# A nanobody at the surface of initiation factor IF-1

The starting design is a nanobody that rests all three of its CDR loops, and part of its framework, against translation initiation factor IF-1 from Mycoplasma pneumoniae.

Target sequence: MQPKFNNQAKQDKLVLTGKILEIIHGDKFRVLLENNVEVDAHLAGKMRMRRLRILPGDLVEVEFSPYDLKLGRIIGRK

Starting design: EVQVVESGGGLVQPGGSLRLSCAASGFPSSIVITAIGWYRQAPGNQHERVAIIMGNSPFPYPDSVKGRFTISRDNAKNTGYLQMNSLKSEDTAVYYCATVLRRRGGSADLYWGQGTQVTVSS

Predicted structure:
Amino acid sequence: MQPKFNNQAKQDKLVLTGKILEIIHGDKFRVLLENNVEVDAHLAGKMRMRRLRILPGDLVEVEFSPYDLKLGRIIGRK
Amino acid sequence: EVQVVESGGGLVQPGGSLRLSCAASGFPSSIVITAIGWYRQAPGNQHERVAIIMGNSPFPYPDSVKGRFTISRDNAKNTGYLQMNSLKSEDTAVYYCATVLRRRGGSADLYWGQGTQVTVSS
Repeated sequence: MQPKFNNQAKQDKLVLTGKILEIIHGDKFRVLLENNVEVDAHLAGKMRMRRLRILPGDLVEVEFSPYDLKLGRIIGRK
Repeated sequence: EVQVVESGGGLVQPGGSLRLSCAASGFPSSIVITAIGWYRQAPGNQHERVAIIMGNSPFPYPDSVKGRFTISRDNAKNTGYLQMNSLKSEDTAVYYCATVLRRRGGSADLYWGQGTQVTVSS
């Protein structure tokens, strides 16, 4: 039985820097965060619109929502 | 089988402190905890996010607990902690721990504990 979240709660996002380890497929990537934790992340819409190539080894900014801890959003490339 | 167990709840006077623990077990060493979150539910209310740590980086705390609660983890023990200081009656709730476990090179899954009761009363 899993608790349900209050969608009216103020959202506080967390942004961390990570290094791209591999391309999983499409716009989904495996990322090693600055705290040595591996996560999956997708390109954010504006990154996708820019048609930037994201390659293994690139440094990226990954945004996490408190309502989805399993999948980050890549919102920038450094 | 993966288990997530909260402990450390109880009855405490206003202004007091408690430390909750969230122990995760039942998985091989090739699976790691990527995130730990604490949530609470008071009677008649929906669940409220209290604190989340991604790796070793905490999310910003909600205003309701900021400055009073601190999330941490001990990776060697697969255990997360919630230090609760300056407790108030409105902190009375069942506190739930959630853990995100990830297989290296694979998917992540979310596991919830059963909850531990915290009661702040004179």

Every structure and binding outcome here is a computed estimate, and none has been measured. Residues are numbered sequentially along each chain, without an antibody scheme.

In CDR2, the binder's Ile52, Met54 and Phe59 cover a hydrophobic patch formed by the target's Leu14, Phe64, Pro66 and Leu69. In CDR3, Arg102 and Arg104 form salt bridges with target Asp40 and Glu38, respectively. From the framework, Arg49 pairs with target Asp12, and Trp112 lies against the target's N-terminal tail.

## CDR2 and the hydrophobic patch

Round 1 swaps binder valine 32 to isoleucine, methionine 54 to phenylalanine and alanine 108 to glycine, a combination predicted to be unfavorable for binding. The ring reaches target Leu16, Leu33 and Val39 but gives up Leu69, while binder Ser57 loses its hydrogen bond to target Asn35. Glycine sheds most of the contact with target Lys70, and residue 32 has no steady partner. The losses may outweigh the new packing.

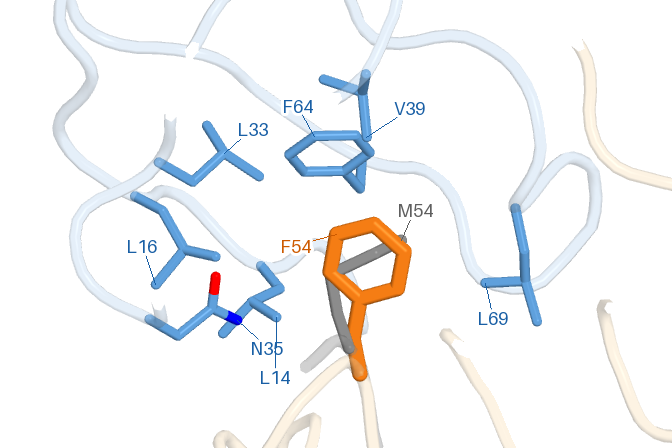
Methionine 54 to phenylalanine, with the old side chain gray, the new one orange and target residues, including Leu16, Leu33 and Phe64, blue. In every panel, a dashed line is a polar contact in that particular model; the description keeps to bonds found in a majority of the models.

Round 2 changes isoleucine 52 to tryptophan, proline 58 to arginine, arginine 104 to tyrosine and glycine 105 to glutamine, and is expected to leave the nanobody less able to bind. Tryptophan adds target Phe64, but CDR3 loses a salt bridge to target Glu38 and a backbone hydrogen bond to Arg30, plausibly the greater cost. Residue 58 stays peripheral.

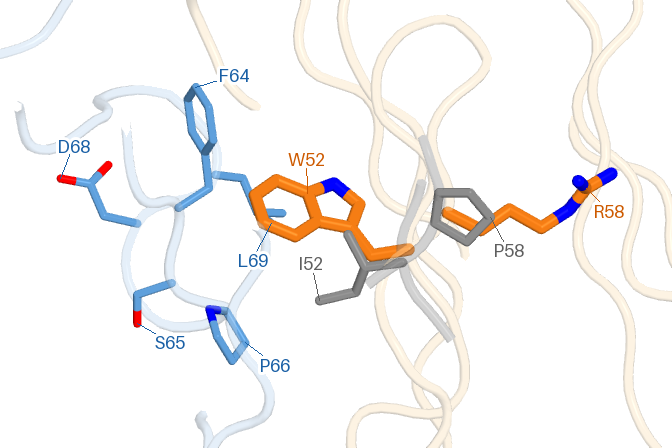
Isoleucine 52 to tryptophan and proline 58 to arginine, with target Phe64, Pro66 and Leu69.

Round 3 sets methionine 54 to proline against the starting design, and the predicted advantage lies heavily with the start. No reliable pose emerges. Proline lacks both methionine's reach and an amide hydrogen, and its rigid ring may disrupt the backbone hydrogen bond to target Asn35.

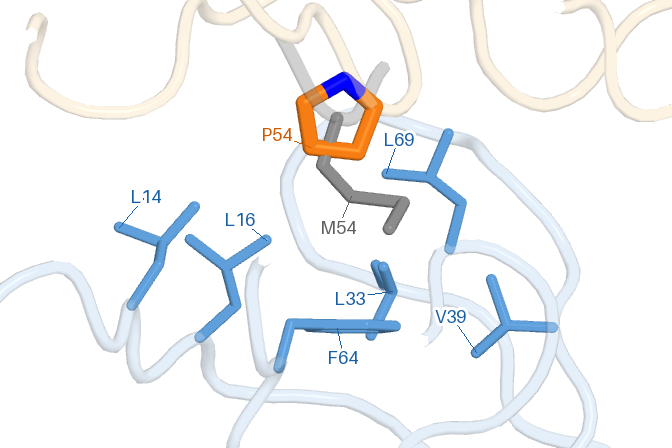
Methionine 54 to proline, with target Leu14, Phe64 and Leu69.

In round 4, swapping valine 32 to threonine, methionine 54 to phenylalanine, serine 57 to isoleucine and arginine 102 to serine is neutral for predicted binding. Phenylalanine adds target Leu16, Leu33 and Val37, and isoleucine meets Leu14, while serine abandons arginine's hold on target Glu38, Val39 and Asp40. Hydrophobic gains may offset polar losses. The starting design stays.

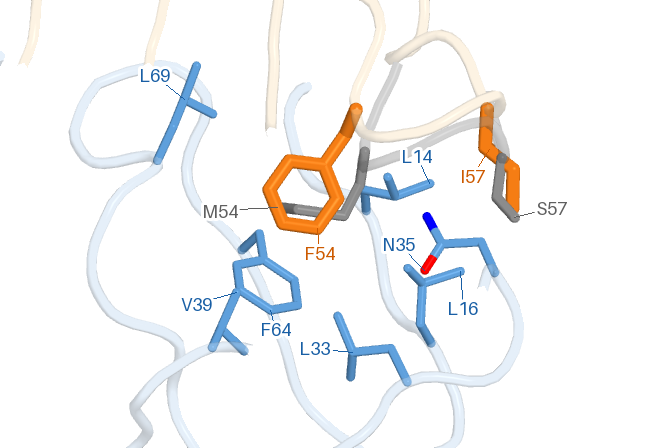
Methionine 54 to phenylalanine and serine 57 to isoleucine, with target Leu14, Leu16 and Asn35.

Round 5 swaps methionine 54 to phenylalanine, phenylalanine 59 to glutamine and aspartate 109 to serine, and is modelled as leaving the nanobody better able to bind. The new ring lies among target Leu16, Leu33, Val37, Val39 and Phe64. Glutamine keeps only target Leu14 from a broad footprint, yet binder Tyr39 gains packing against target Pro66 and Tyr67 and a hydrogen bond to the Pro66 backbone. Residue 109 still only grazes target Lys70. No swap can be credited alone, and all three carry forward in the best design so far.

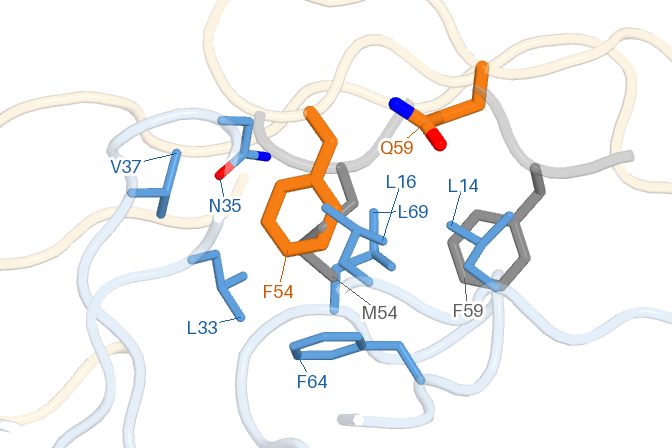
Methionine 54 to phenylalanine and phenylalanine 59 to glutamine, with target Leu14, Leu33 and Phe64.

## Around target Leu69 and Lys70

Round 6 compares isoleucine 31 to serine, phenylalanine 54 to methionine and alanine 108 to glycine with the best design so far, and predicted binding is a tie. Methionine keeps target Asn35 and Phe64 and trades the ring's other partners for Leu69, perhaps an adequate exchange. Contact with target Lys70 fades, and residue 31 has no steady partner. The swaps are not kept.

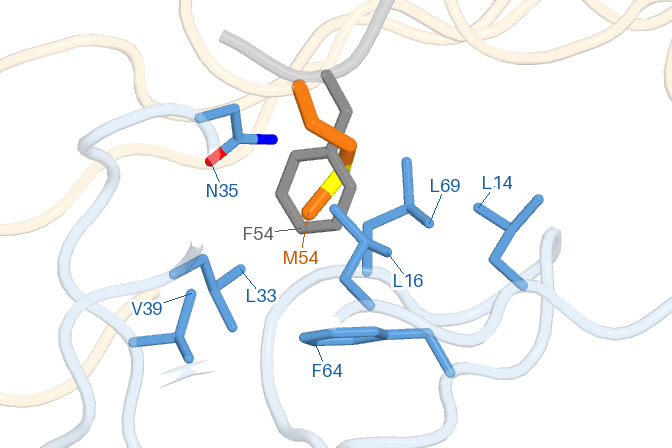
Phenylalanine 54 to methionine, with target Asn35, Phe64 and Leu69.

In round 7, changing phenylalanine 54 to methionine, glutamine 59 to methionine and alanine 108 to glycine is computed to be neutral for binding. Positions 54 and 108 behave as in round 6. Binder Met59 adds target Leu16 to Leu14 without evident benefit, and nothing carries forward.

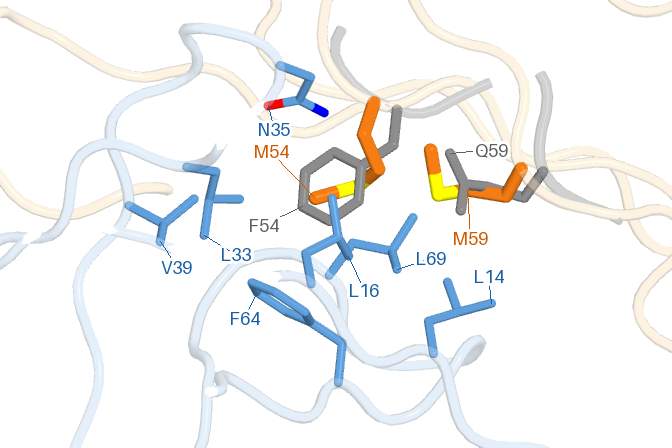
Phenylalanine 54 and glutamine 59 each to methionine, with target Leu14, Leu16 and Phe64.

Round 8 swaps valine 32 to threonine, alanine 35 to methionine, glutamine 59 to methionine and serine 107 to tyrosine, and the variant is expected to bind less well. Binder Met35 reaches target Phe64 as well as Leu69, but binder Val100 loses Leu69 and binder Tyr39 stops packing against target Pro66. The other swaps add no contacts. Crowding around Leu69 is one possible cause.

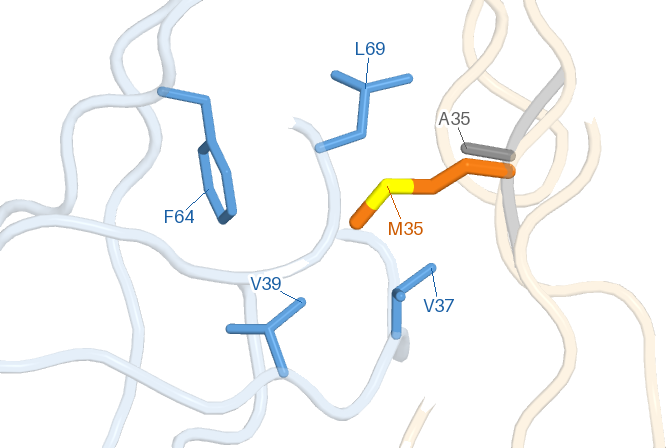
Alanine 35 to methionine, with target Val37, Val39, Phe64 and Leu69.

Round 9 weighs phenylalanine 54 to methionine, alanine 108 to glycine and leucine 110 to asparagine against the best design so far, and modelled binding comes out about level. The first two swaps repeat their earlier contacts. Asparagine replaces leucine's packing against target Asp68 with a hydrogen bond and also meets Lys70, a reasonable polar match, but the set is not adopted.

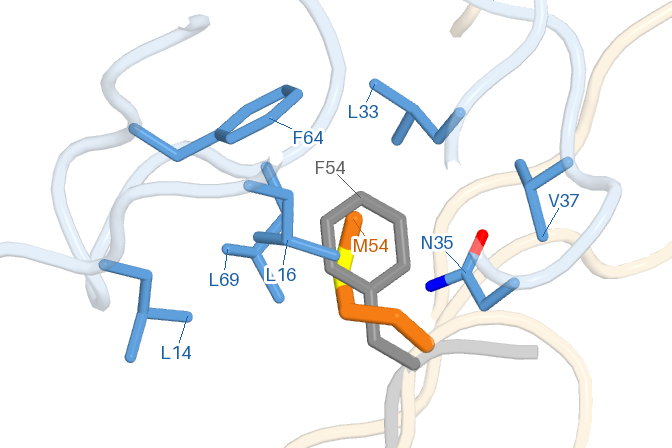
Phenylalanine 54 to methionine, with target Leu33, Val37 and Leu69.

## The charged strands and the neighboring patch

In round 10, arginine 102 to tyrosine is predicted to be slightly unfavorable for binding. Tyrosine hydrogen-bonds to target Arg30 and Asp40 and removes a like-charge approach to Arg30. It forfeits the salt bridge to Asp40 and the hydrogen bond to the target's Glu38 backbone, which seem worth a little more.

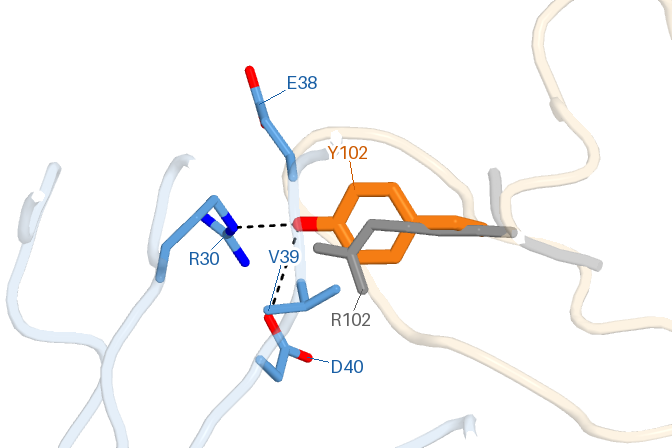
Arginine 102 to tyrosine, with target Arg30, Glu38, Val39 and Asp40.

Round 11 changes phenylalanine 54 to threonine, arginine 102 to lysine and glycine 106 to tryptophan, and is expected to leave the nanobody far less able to bind. The pose is too uncertain for contacts to explain why. Threonine may be too short and polar for the patch, and tryptophan too bulky near target Arg30 and Asp40.

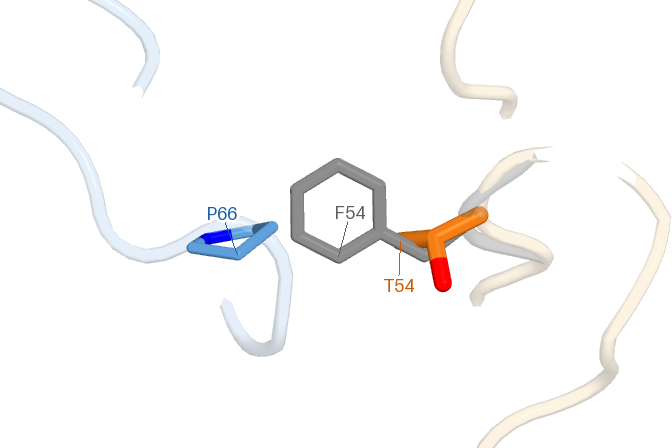
Phenylalanine 54 to threonine, with target Pro66 and the old binder laid onto the new pose.

Round 12 tests glycine 55 to histidine, glutamine 59 to leucine and glycine 105 to aspartate, and the best design so far holds a large predicted advantage. The variant has no dependable placement. Both loops may need glycine's flexibility, including where binder Gly105 had a backbone hydrogen bond to target Arg30.

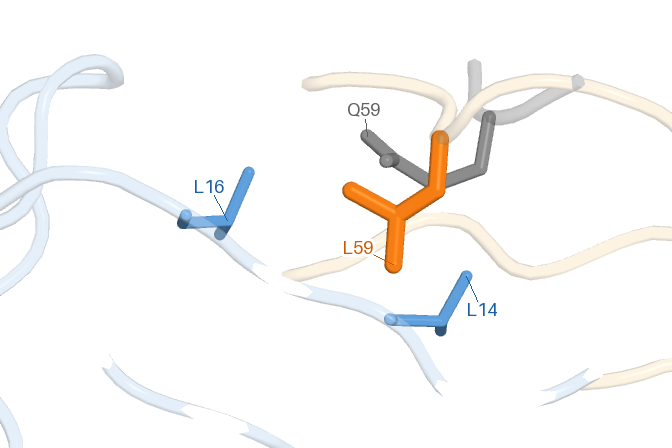
Glutamine 59 to leucine, with target Leu14 and Leu16.

In round 13, swapping alanine 35 to isoleucine, phenylalanine 54 to asparagine and arginine 102 to tyrosine is strongly unfavorable for computed binding. No trustworthy contacts can be read. Since the tyrosine alone costs little, suspicion falls on polar asparagine in the hydrophobic patch or branched isoleucine beside target Leu69.

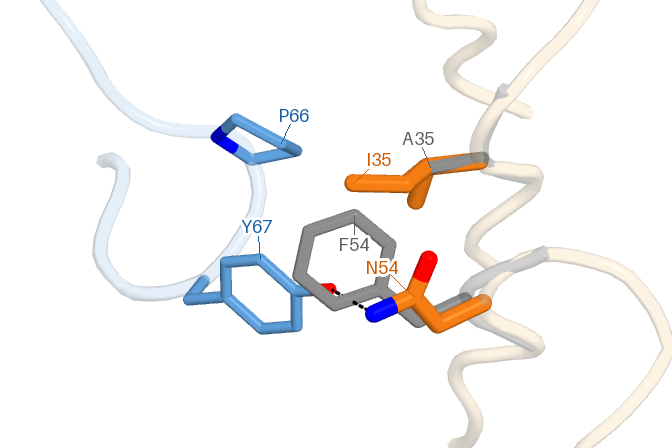
Phenylalanine 54 to asparagine and alanine 35 to isoleucine, with target Pro66 and Tyr67 and the old binder laid onto the new pose.

## The target's Tyr67 to Lys70 loop and the CDR2 rim

Round 14 swaps leucine 110 to glutamine, which is predicted to leave the nanobody slightly better able to bind. Leucine rests against charged target Asp68, whereas glutamine hydrogen-bonds to the backbone of target Tyr67 and Leu69. An amide appears to suit this polar loop edge, and the swap is kept.

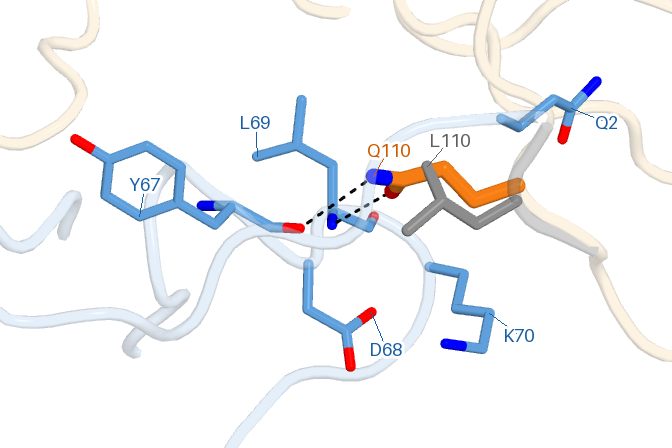
Leucine 110 to glutamine, with target Tyr67, Asp68 and Leu69.

Round 15 sets isoleucine 31 to serine, valine 32 to isoleucine, serine 57 to valine and alanine 108 to glycine against the best design so far, and the predicted advantage goes to the variant. Residues 31 and 32 have no steady partners, 57 still skims target Asn35, and 108 loosens from target Lys70. These contacts do not explain the gain, though a new hydrogen bond from binder Ser107 to target Asp40 may contribute. All four swaps carry forward.

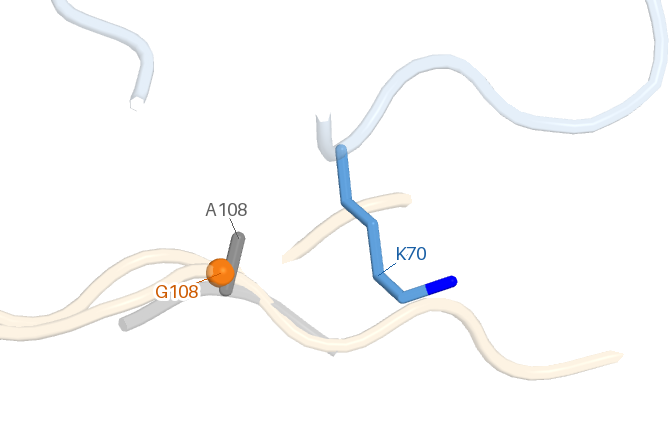
Alanine 108 to glycine, with target Lys70.

In round 16, changing phenylalanine 54 to leucine, glycine 55 to phenylalanine, glutamine 59 to methionine and glycine 108 to tryptophan is predicted to be highly unfavorable for binding. Leucine gains target Leu69 but loses Leu33 and Phe64, and methionine keeps Leu14. Both new rings meet target Val37, with tryptophan also covering Glu38, Val39 and Lys70, while binder Ala35 and Val100 lose contacts. The added bulk may strain the loops.

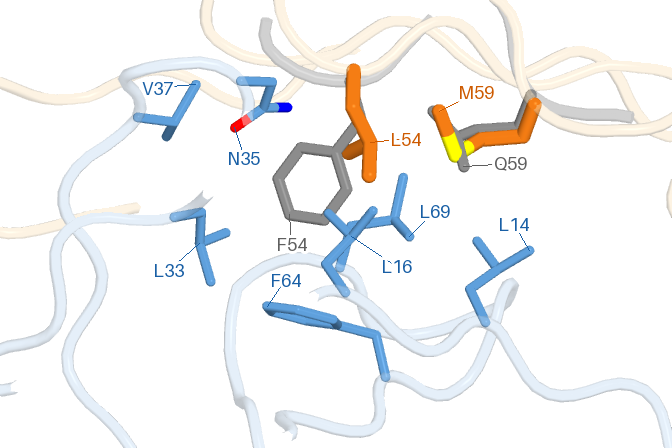
Phenylalanine 54 to leucine and glutamine 59 to methionine, with target Leu14, Leu16 and Phe64.

## The whole interface

The best design overall comes from round 15, includes the swaps of rounds 5 and 14, and is predicted to bind far better than the start, with a confidently modelled interface.

Final design: EVQVVESGGGLVQPGGSLRLSCAASGFPSSSIITAIGWYRQAPGNQHERVAIIFGNVPQPYPDSVKGRFTISRDNAKNTGYLQMNSLKSEDTAVYYCATVLRRRGGSGSQYWGQGTQVTVSS

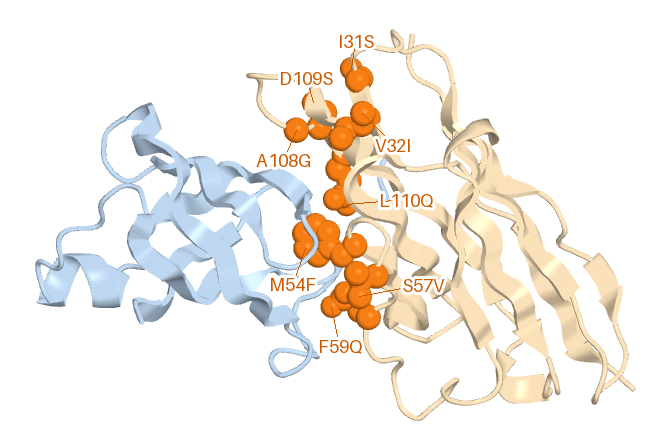
The final complex, with the target pale blue, the binder pale orange and side chains that differ from the start as orange spheres.

The predictions favor a large hydrophobic residue at binder position 54 that touches target Phe64 and keeps the backbone hydrogen bond to Asn35. Phenylalanine and methionine both serve, supported by binder Ile52 and a small Ala35 against target Leu69. Around this core, they slightly favor arginine over tyrosine at 102, facing target Glu38 and Asp40, and glutamine over leucine at 110. Position 59 can be polar. Framework Tyr39, Arg49 and Trp112 hold the target's Pro66 loop, Asp12 and tail.

The predictions disfavor proline at 54. Less certainly, because these swaps come in groups, they also disfavor small polar residues there, bulk at 35, and larger replacements for the glycines at 55, 105 and 106 or tryptophan at 108. Context matters throughout: the three swaps that together weaken predicted binding in round 1 all appear in the final design.